# Fitting a minibinder to a DUF6894 protein

The surface covered by this binder centers on a long target helix, where a strip of leucine, valine and other nonpolar side chains runs among glutamates and an arginine. Nearby loops and the target's C-terminal end widen the patch. The target is a DUF6894 domain-containing protein from Hyphomicrobiales, and the binder is a helical miniprotein of 90 residues.

Target sequence: MARFYFHIREGDVVIEDPDGSELPDLRAAELEAALSARALVVERILAGKCIGDRVLEVADSTGLVLATVSLRSSVGI

Starting binder: MSAREREEIRLAAKKFVEAAEAAGFASYEAALRHLSVEDLEDLIHALRLMIEHFGGQIKAGQKVKRGKAHYRTSREYLAKTEAELKRKRQ

Predicted complex (target, then binder):
């Protein structure tokens, strides 16, 4: 188990995940990020916005970015 | 959640995005109108899987602020999607 943080990045703007999530490993964190990305895609459409080039950054407790999941890639577009 | 279920969610979200693009990103409801009955049923299934997943995290006492937000919005989206399916079946 480790704590992973799912920061939302678009260009220079970052929306930080203040709490993170306890997950078994990086693979589990990547799968969770993909689910979160898909939820964010739907949320953006409710707001009348395109999905753009937003990504979720999967980071550890030191702030090291271990993986990224783009909103586009999360749905396969 | 199984790999199959994750793929079902991905495909439903993809079709929704394509419908939203066809609707000019005008609204969630406008995107839903571009979806077939079958696609709406698939989206409902996907939303229920997401509700179960994020709801399970809440039940387990996990402190996942973003997951709680996803749970709430998925329930809202489910209600809207069910309403559109009902409308198309009339």
């Amino acid at each position: 188990m480790a704590r992973f943080y799912f920061h939302i990045r678009e260009g220079d703007v970052v929306i930080e995940d203040p709490d993170g999530s306890e997950l078994p490993d990086l693979r589990a964190a990547e799968l969770e990020a993909a689910l979160s990305a898909r939820a964010l895609v739907v949320e953006r459409i409710l707001a009348g916005k395109c999905i753009g080039d937003r990504v979720l950054e999967v980071a550890d407790s030191t702030g090291l970015v271990l993986a990224t999941v783009s909103l586009r890639s999360s749905v396969g577009i | 959640m199984s790999a199959r279920e994750r793929e079902e969610i991905r495909l439903a979200a993809k079709k929704f995005v394509e419908a939203a693009e066809a609707a000019g990103f005008a609204s969630y409801e406008a995107a839903l109108r571009h979806l077939s009955v079958e696609d709406l049923e698939d989206l409902i299934h996907a939303l229920r899987l997401m509700i179960e997943h994020f709801g399970g995290q809440i039940k387990a006492g996990q402190k996942v602020k973003r997951g709680k937000a996803h749970y709430r919005t998925s329930r809202e989206y489910l209600a809207k999607t069910e309403a559109e399916l009902k409308r198309k079946r009339q």

All structures and binding effects described here were computed, and none was measured in a lab.

In the starting model, binder helix 1 lay against the long helix and the target's C-terminal end. Helix 2 reached target V42 and L46, helix 3 met target E32, L35 and A39, and helix 4 followed the target from S36 to L46. Each candidate was made by editing the working design, meaning the best binder so far, and was ranked against it.

## 1. R66D

R66D ranked about level with the starting design. In binder helix 4, R66 had hydrogen-bonded to the backbone of target F6 and rested against target I8. The shorter aspartate made no lasting contact, but binder V64 and K65 picked up target E32 and F6, respectively, which may have offset the loss. The edit was not kept.

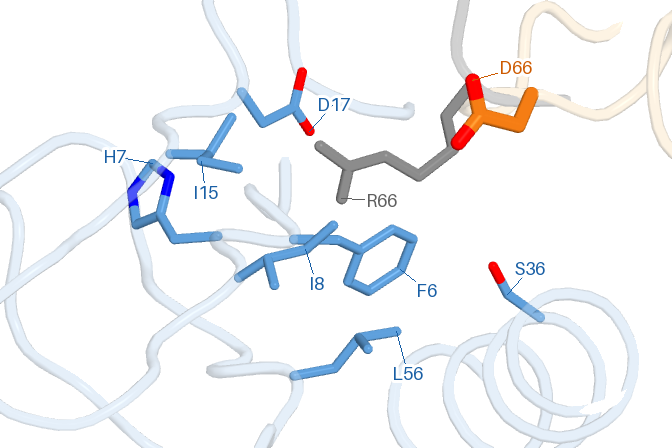
R66D near target F6 and I8, with the old side chain in gray, the new one in orange and target residues in blue. In every panel, a dashed line is a polar contact in that particular model; the text goes by what most predictions agree on, which may be fewer bonds.

## 2. H53K/Y77K

H53K/Y77K was predicted to bind far worse and was dropped. H53, in binder helix 3, had hydrogen-bonded to target E32 while leaning on L35. Y77, in helix 4, had covered target V42, E43 and L46. With both rings replaced by flexible, charged lysines, the binder could not be placed reliably, and this candidate alone could not apportion the blame.

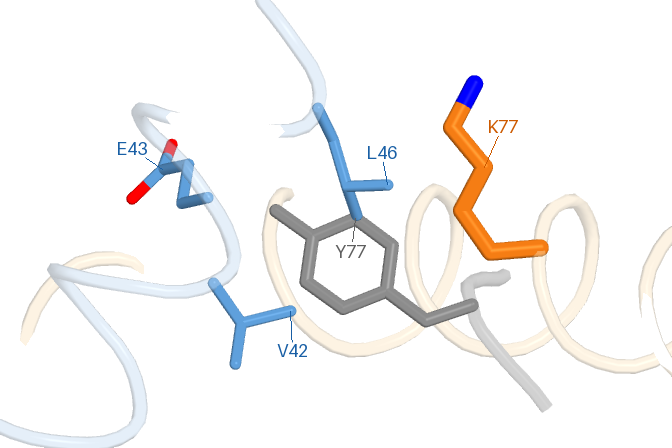
Y77K beside target V42, E43 and L46.

## 3. R6K

R6K brought a large predicted loss, so arginine stayed. From binder helix 1, R6 had both touched target L31 and hydrogen-bonded to its backbone. Lysine preserved the contact and the positive charge, but not the bond. Arginine's longer reach and forked end probably suited that backbone better.

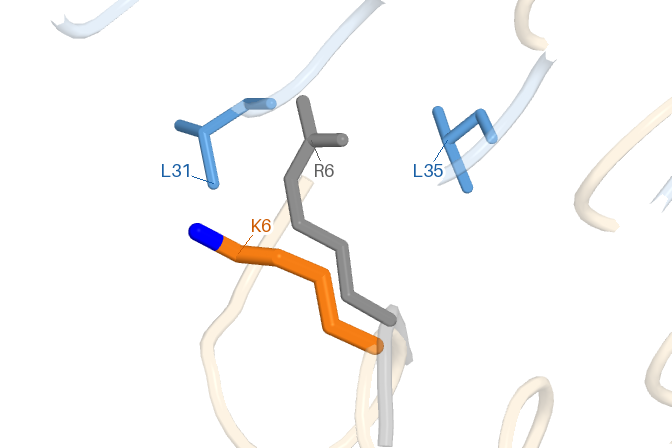
R6K next to target L31 and L35.

## 4. H53N

H53N ranked far worse and was set aside. Asparagine still met target L35, but the hydrogen bond to target E32 disappeared, as did the one from binder R6 to target L31. Asparagine can donate hydrogen bonds too, so the result suggested that the length and geometry of histidine mattered.

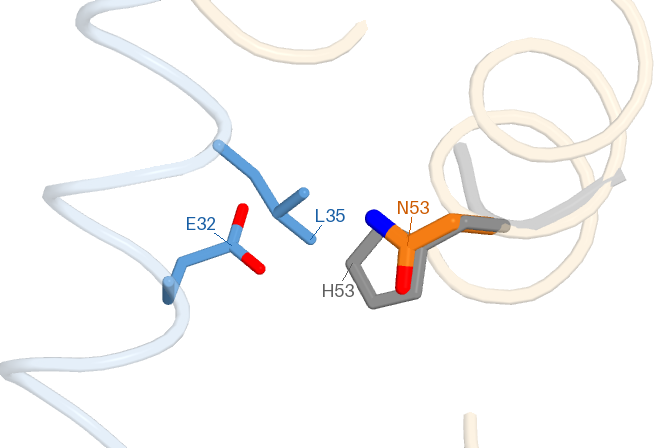
H53N with target E32 and L35.

## 5. H53D

H53D underperformed in silico by a wide margin, and histidine was retained. No dependable bound arrangement emerged, leaving the new contacts unknown. Aspartate would put a negative charge near target E32, but neutral asparagine had also fared poorly. The likelier common cause was the loss of a ring able to bond to target E32 while lying against L35.

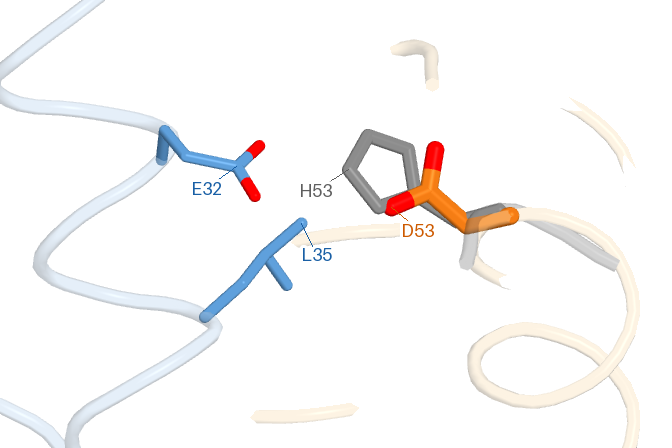
H53D, laid onto the earlier design's pose, near target E32 and L35.

## 6. K14L

K14L left predicted binding essentially unchanged and was not adopted. The lysine in binder helix 1 had lain along target V75 and I77, whereas leucine only grazed them. A more hydrophobic side chain offered no evident advantage, despite those nonpolar neighbors.

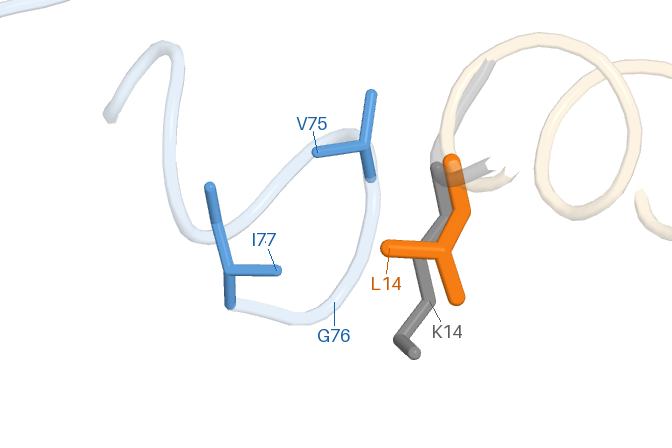
K14L beside target V75, G76 and I77.

## 7. Y28A

Y28A was predicted to strengthen binding and entered the working design. The tyrosine in binder helix 2 had contacted target V42 and L46, and alanine kept only L46. Elsewhere, binder I9 gained contact with target R38, while binder F25 left target I45. Removing the bulky ring may have let the helices settle more comfortably, although the contacts gave no clear explanation.

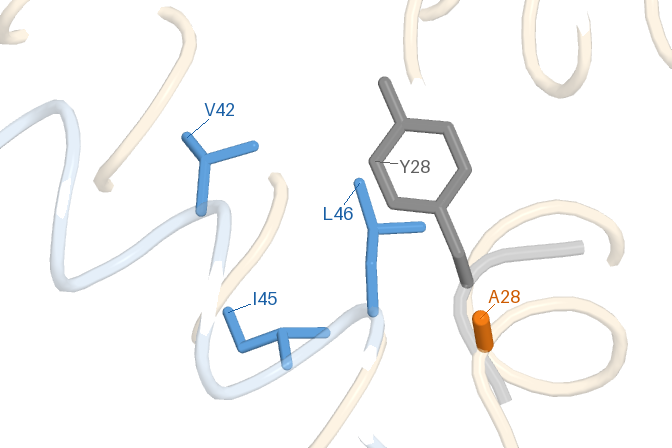
Y28A near target V42, I45 and L46.

## 8. L32K

L32K made no appreciable difference to the ranking. Leucine in binder helix 2 had only brushed target L46, and lysine made fuller contact, plausibly through the hydrocarbon portion of its long side chain. That closer approach earned no predicted benefit, so L32 remained.

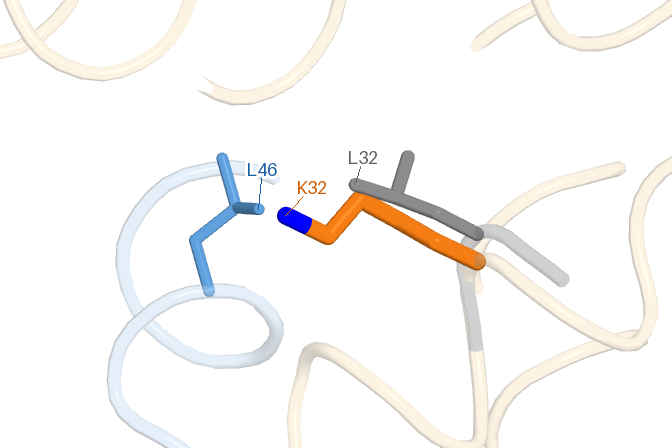
L32K alongside target L46.

## 9. K86R

K86R ranked about the same as the working design and was left out. Near the end of binder helix 4, neither lysine nor arginine engaged the target consistently. A neutral result made sense for a swap that preserved charge away from the interface.

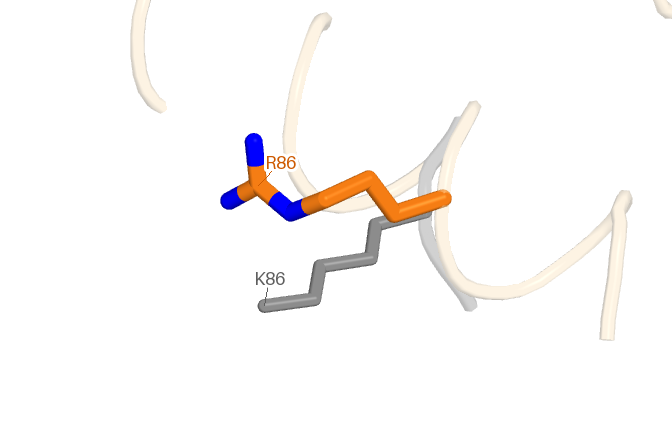
K86R, with no target residue close enough to be drawn.

## 10. K14T

K14T was predicted to weaken binding and was rejected. Threonine stayed against target V75 and added a hydrogen bond to its backbone, but no longer reached I77. Binder R10 and A13 both lost contact with V75, and R10 also gave up its own backbone bond there and came close to the like-charged target R38. The new bond seems to have been outweighed by the disruption around it.

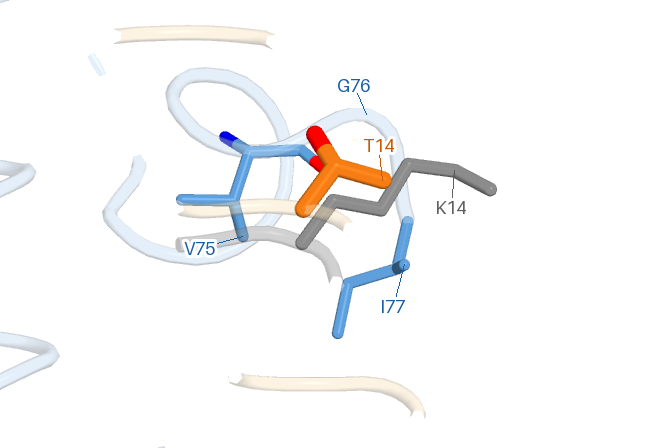
K14T with target V75, G76 and I77.

## 11. R10D/H70R

R10D/H70R ranked far worse, and neither edit was carried forward. In binder helix 1, aspartate formed a salt bridge with target R38 but surrendered arginine's contact and backbone hydrogen bond with target V75. In helix 4, H70 had nestled against target S36, A39 and L40, bonding to S36 and E43. Its replacement merely skimmed target I8, S36 and L40. Either edit, or both, could have caused the loss, and the salt bridge did not rescue the pair.

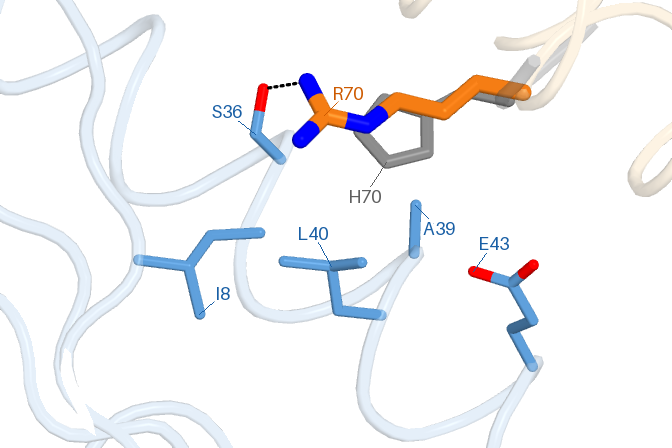
H70R among target I8, S36, A39, L40 and E43.

## 12. Y77P

Y77P was predicted to bind about as well as the working design and was not kept. Proline retained contact with target L46 but lost E43, and binder H70 lost its bond to that glutamate. Meanwhile, binder K80 bonded to the backbone of target L46 and binder L47 met target V42, possibly compensating. Although proline usually strains a helix, the tyrosine appeared dispensable here.

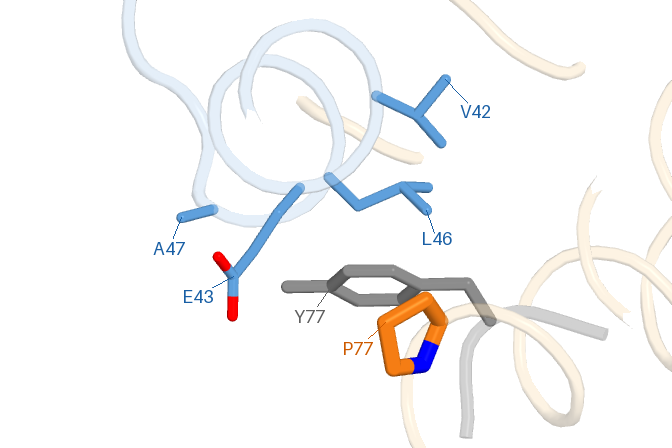
Y77P near target V42, E43, L46 and A47.

## 13. A13L

A13L outperformed the working design in silico and was carried forward with Y28A. Alanine in binder helix 1 had reached only target V75, while leucine spanned R38, V42 and V75. It probably filled spare room between the target's long helix and C-terminal end. Binder K14, F54 and T73 also gained contacts, though binder I9 left target L35 and R38, and binder R10 lost its bond to V75.

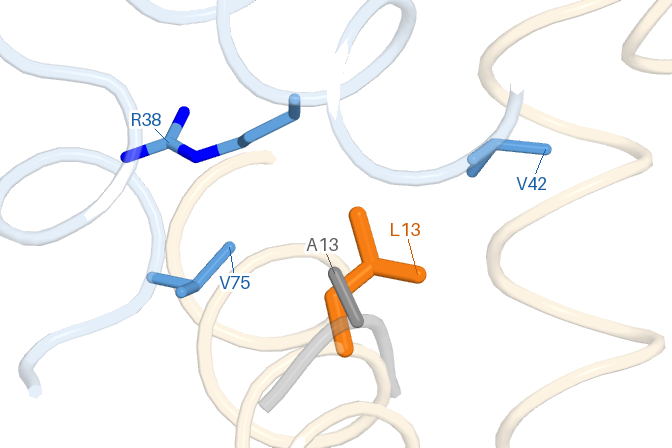
A13L facing target R38, V42 and V75.

## 14. A69L

A69L produced no clear predicted gain or loss, so alanine stayed. In binder helix 4, leucine turned a marginal contact with target E43 into a fuller one. A charged glutamate offers limited nonpolar surface, which may explain why the added bulk achieved little.

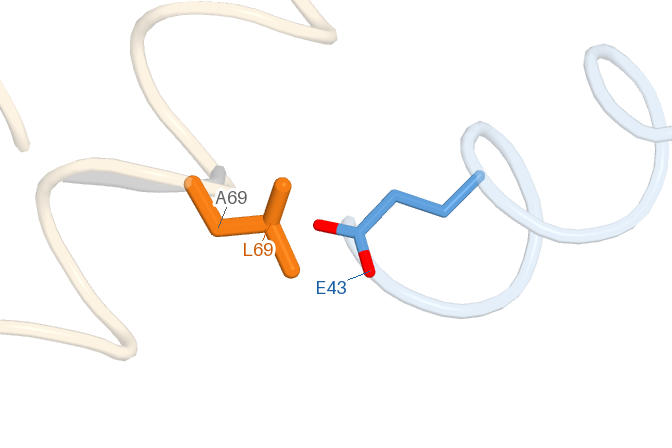
A69L next to target E43.

## 15. L13F/Y77A

L13F/Y77A ranked better, and both edits joined the working design. Phenylalanine met the same target residues as leucine: R38, V42 and V75. At binder position 77, alanine kept target L46 but released V42 and I45. Elsewhere, binder V17 reached target I51, binder M50 reached target L35, and the backbone of binder K65 bonded to target D19. The broad phenylalanine may have filled its site better, or trimming the tyrosine may have eased the fit of helix 4. Neither edit was tested alone.

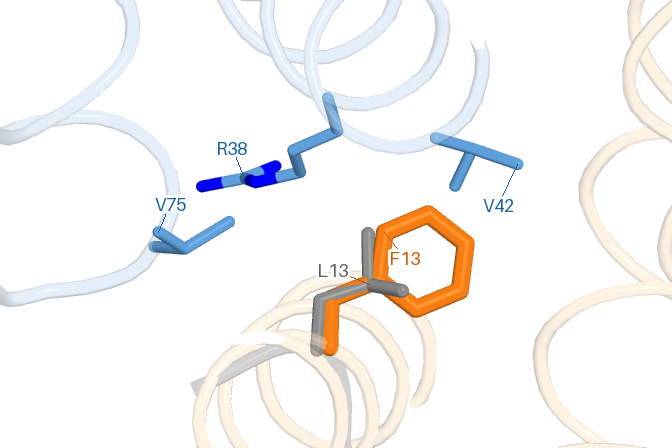
L13F facing target R38, V42 and V75.

## 16. K14M

K14M was roughly neutral in silico and was not taken up. Lysine had by now been lying against target G76 and I77, and methionine touched V75 instead. Like leucine before it, methionine was tolerated, suggesting that threonine's difficulty came from its short, branched, polar side chain more than from the missing charge.

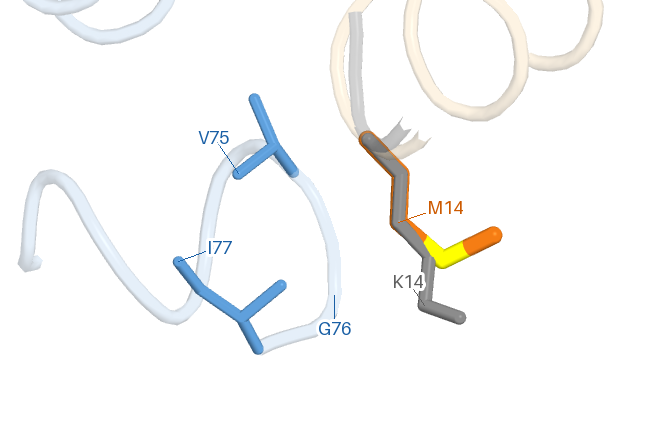
K14M near target V75, G76 and I77.

## The resulting design

The best design was candidate 15, carrying A13F/Y28A/Y77A relative to the start. It ranked far better than the starting binder, and its interface was predicted with confidence.

Final binder: MSAREREEIRLAFKKFVEAAEAAGFASAEAALRHLSVEDLEDLIHALRLMIEHFGGQIKAGQKVKRGKAHYRTSREALAKTEAELKRKRQ

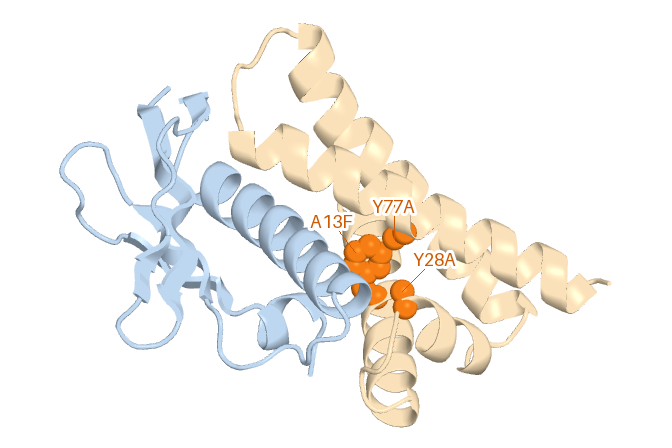
The whole final complex, with the target in pale blue, the binder in pale orange and the side chains changed by A13F/Y28A/Y77A as orange spheres.

## What this target wants from a binder

The predictions favored a large hydrophobic side chain at binder position 13, bridging target R38, V42 and V75. Leucine outranked alanine on its own, and phenylalanine featured in the best combination. Binder F16, V17, F25, M50 and F54 supplied further nonpolar contact in the final model, though none was varied. Near target L46, the predictions favored small side chains: alanine at binder position 28 and, less certainly, at 77.

The clearest polar preferences were for histidine at binder position 53, bonding to target E32 beside L35, and arginine at position 6, against target L31. Even lysine at position 6 caused a large predicted loss, although the arginine's backbone bond was absent from the final model. Binder R10, against target R38 and V75, and binder H70, bonded to target S36, also looked worth preserving, but they were only changed together.

The predictions argued against asparagine or aspartate at binder position 53, threonine at 14, and the pairs H53K/Y77K and R10D/H70R. The edits tried at 32, 66, 69 and 86 mattered little. Overall, they favored filling the space by target V42 and V75 and limiting bulk near L46, while preserving the polar side chains that face L31 and E32.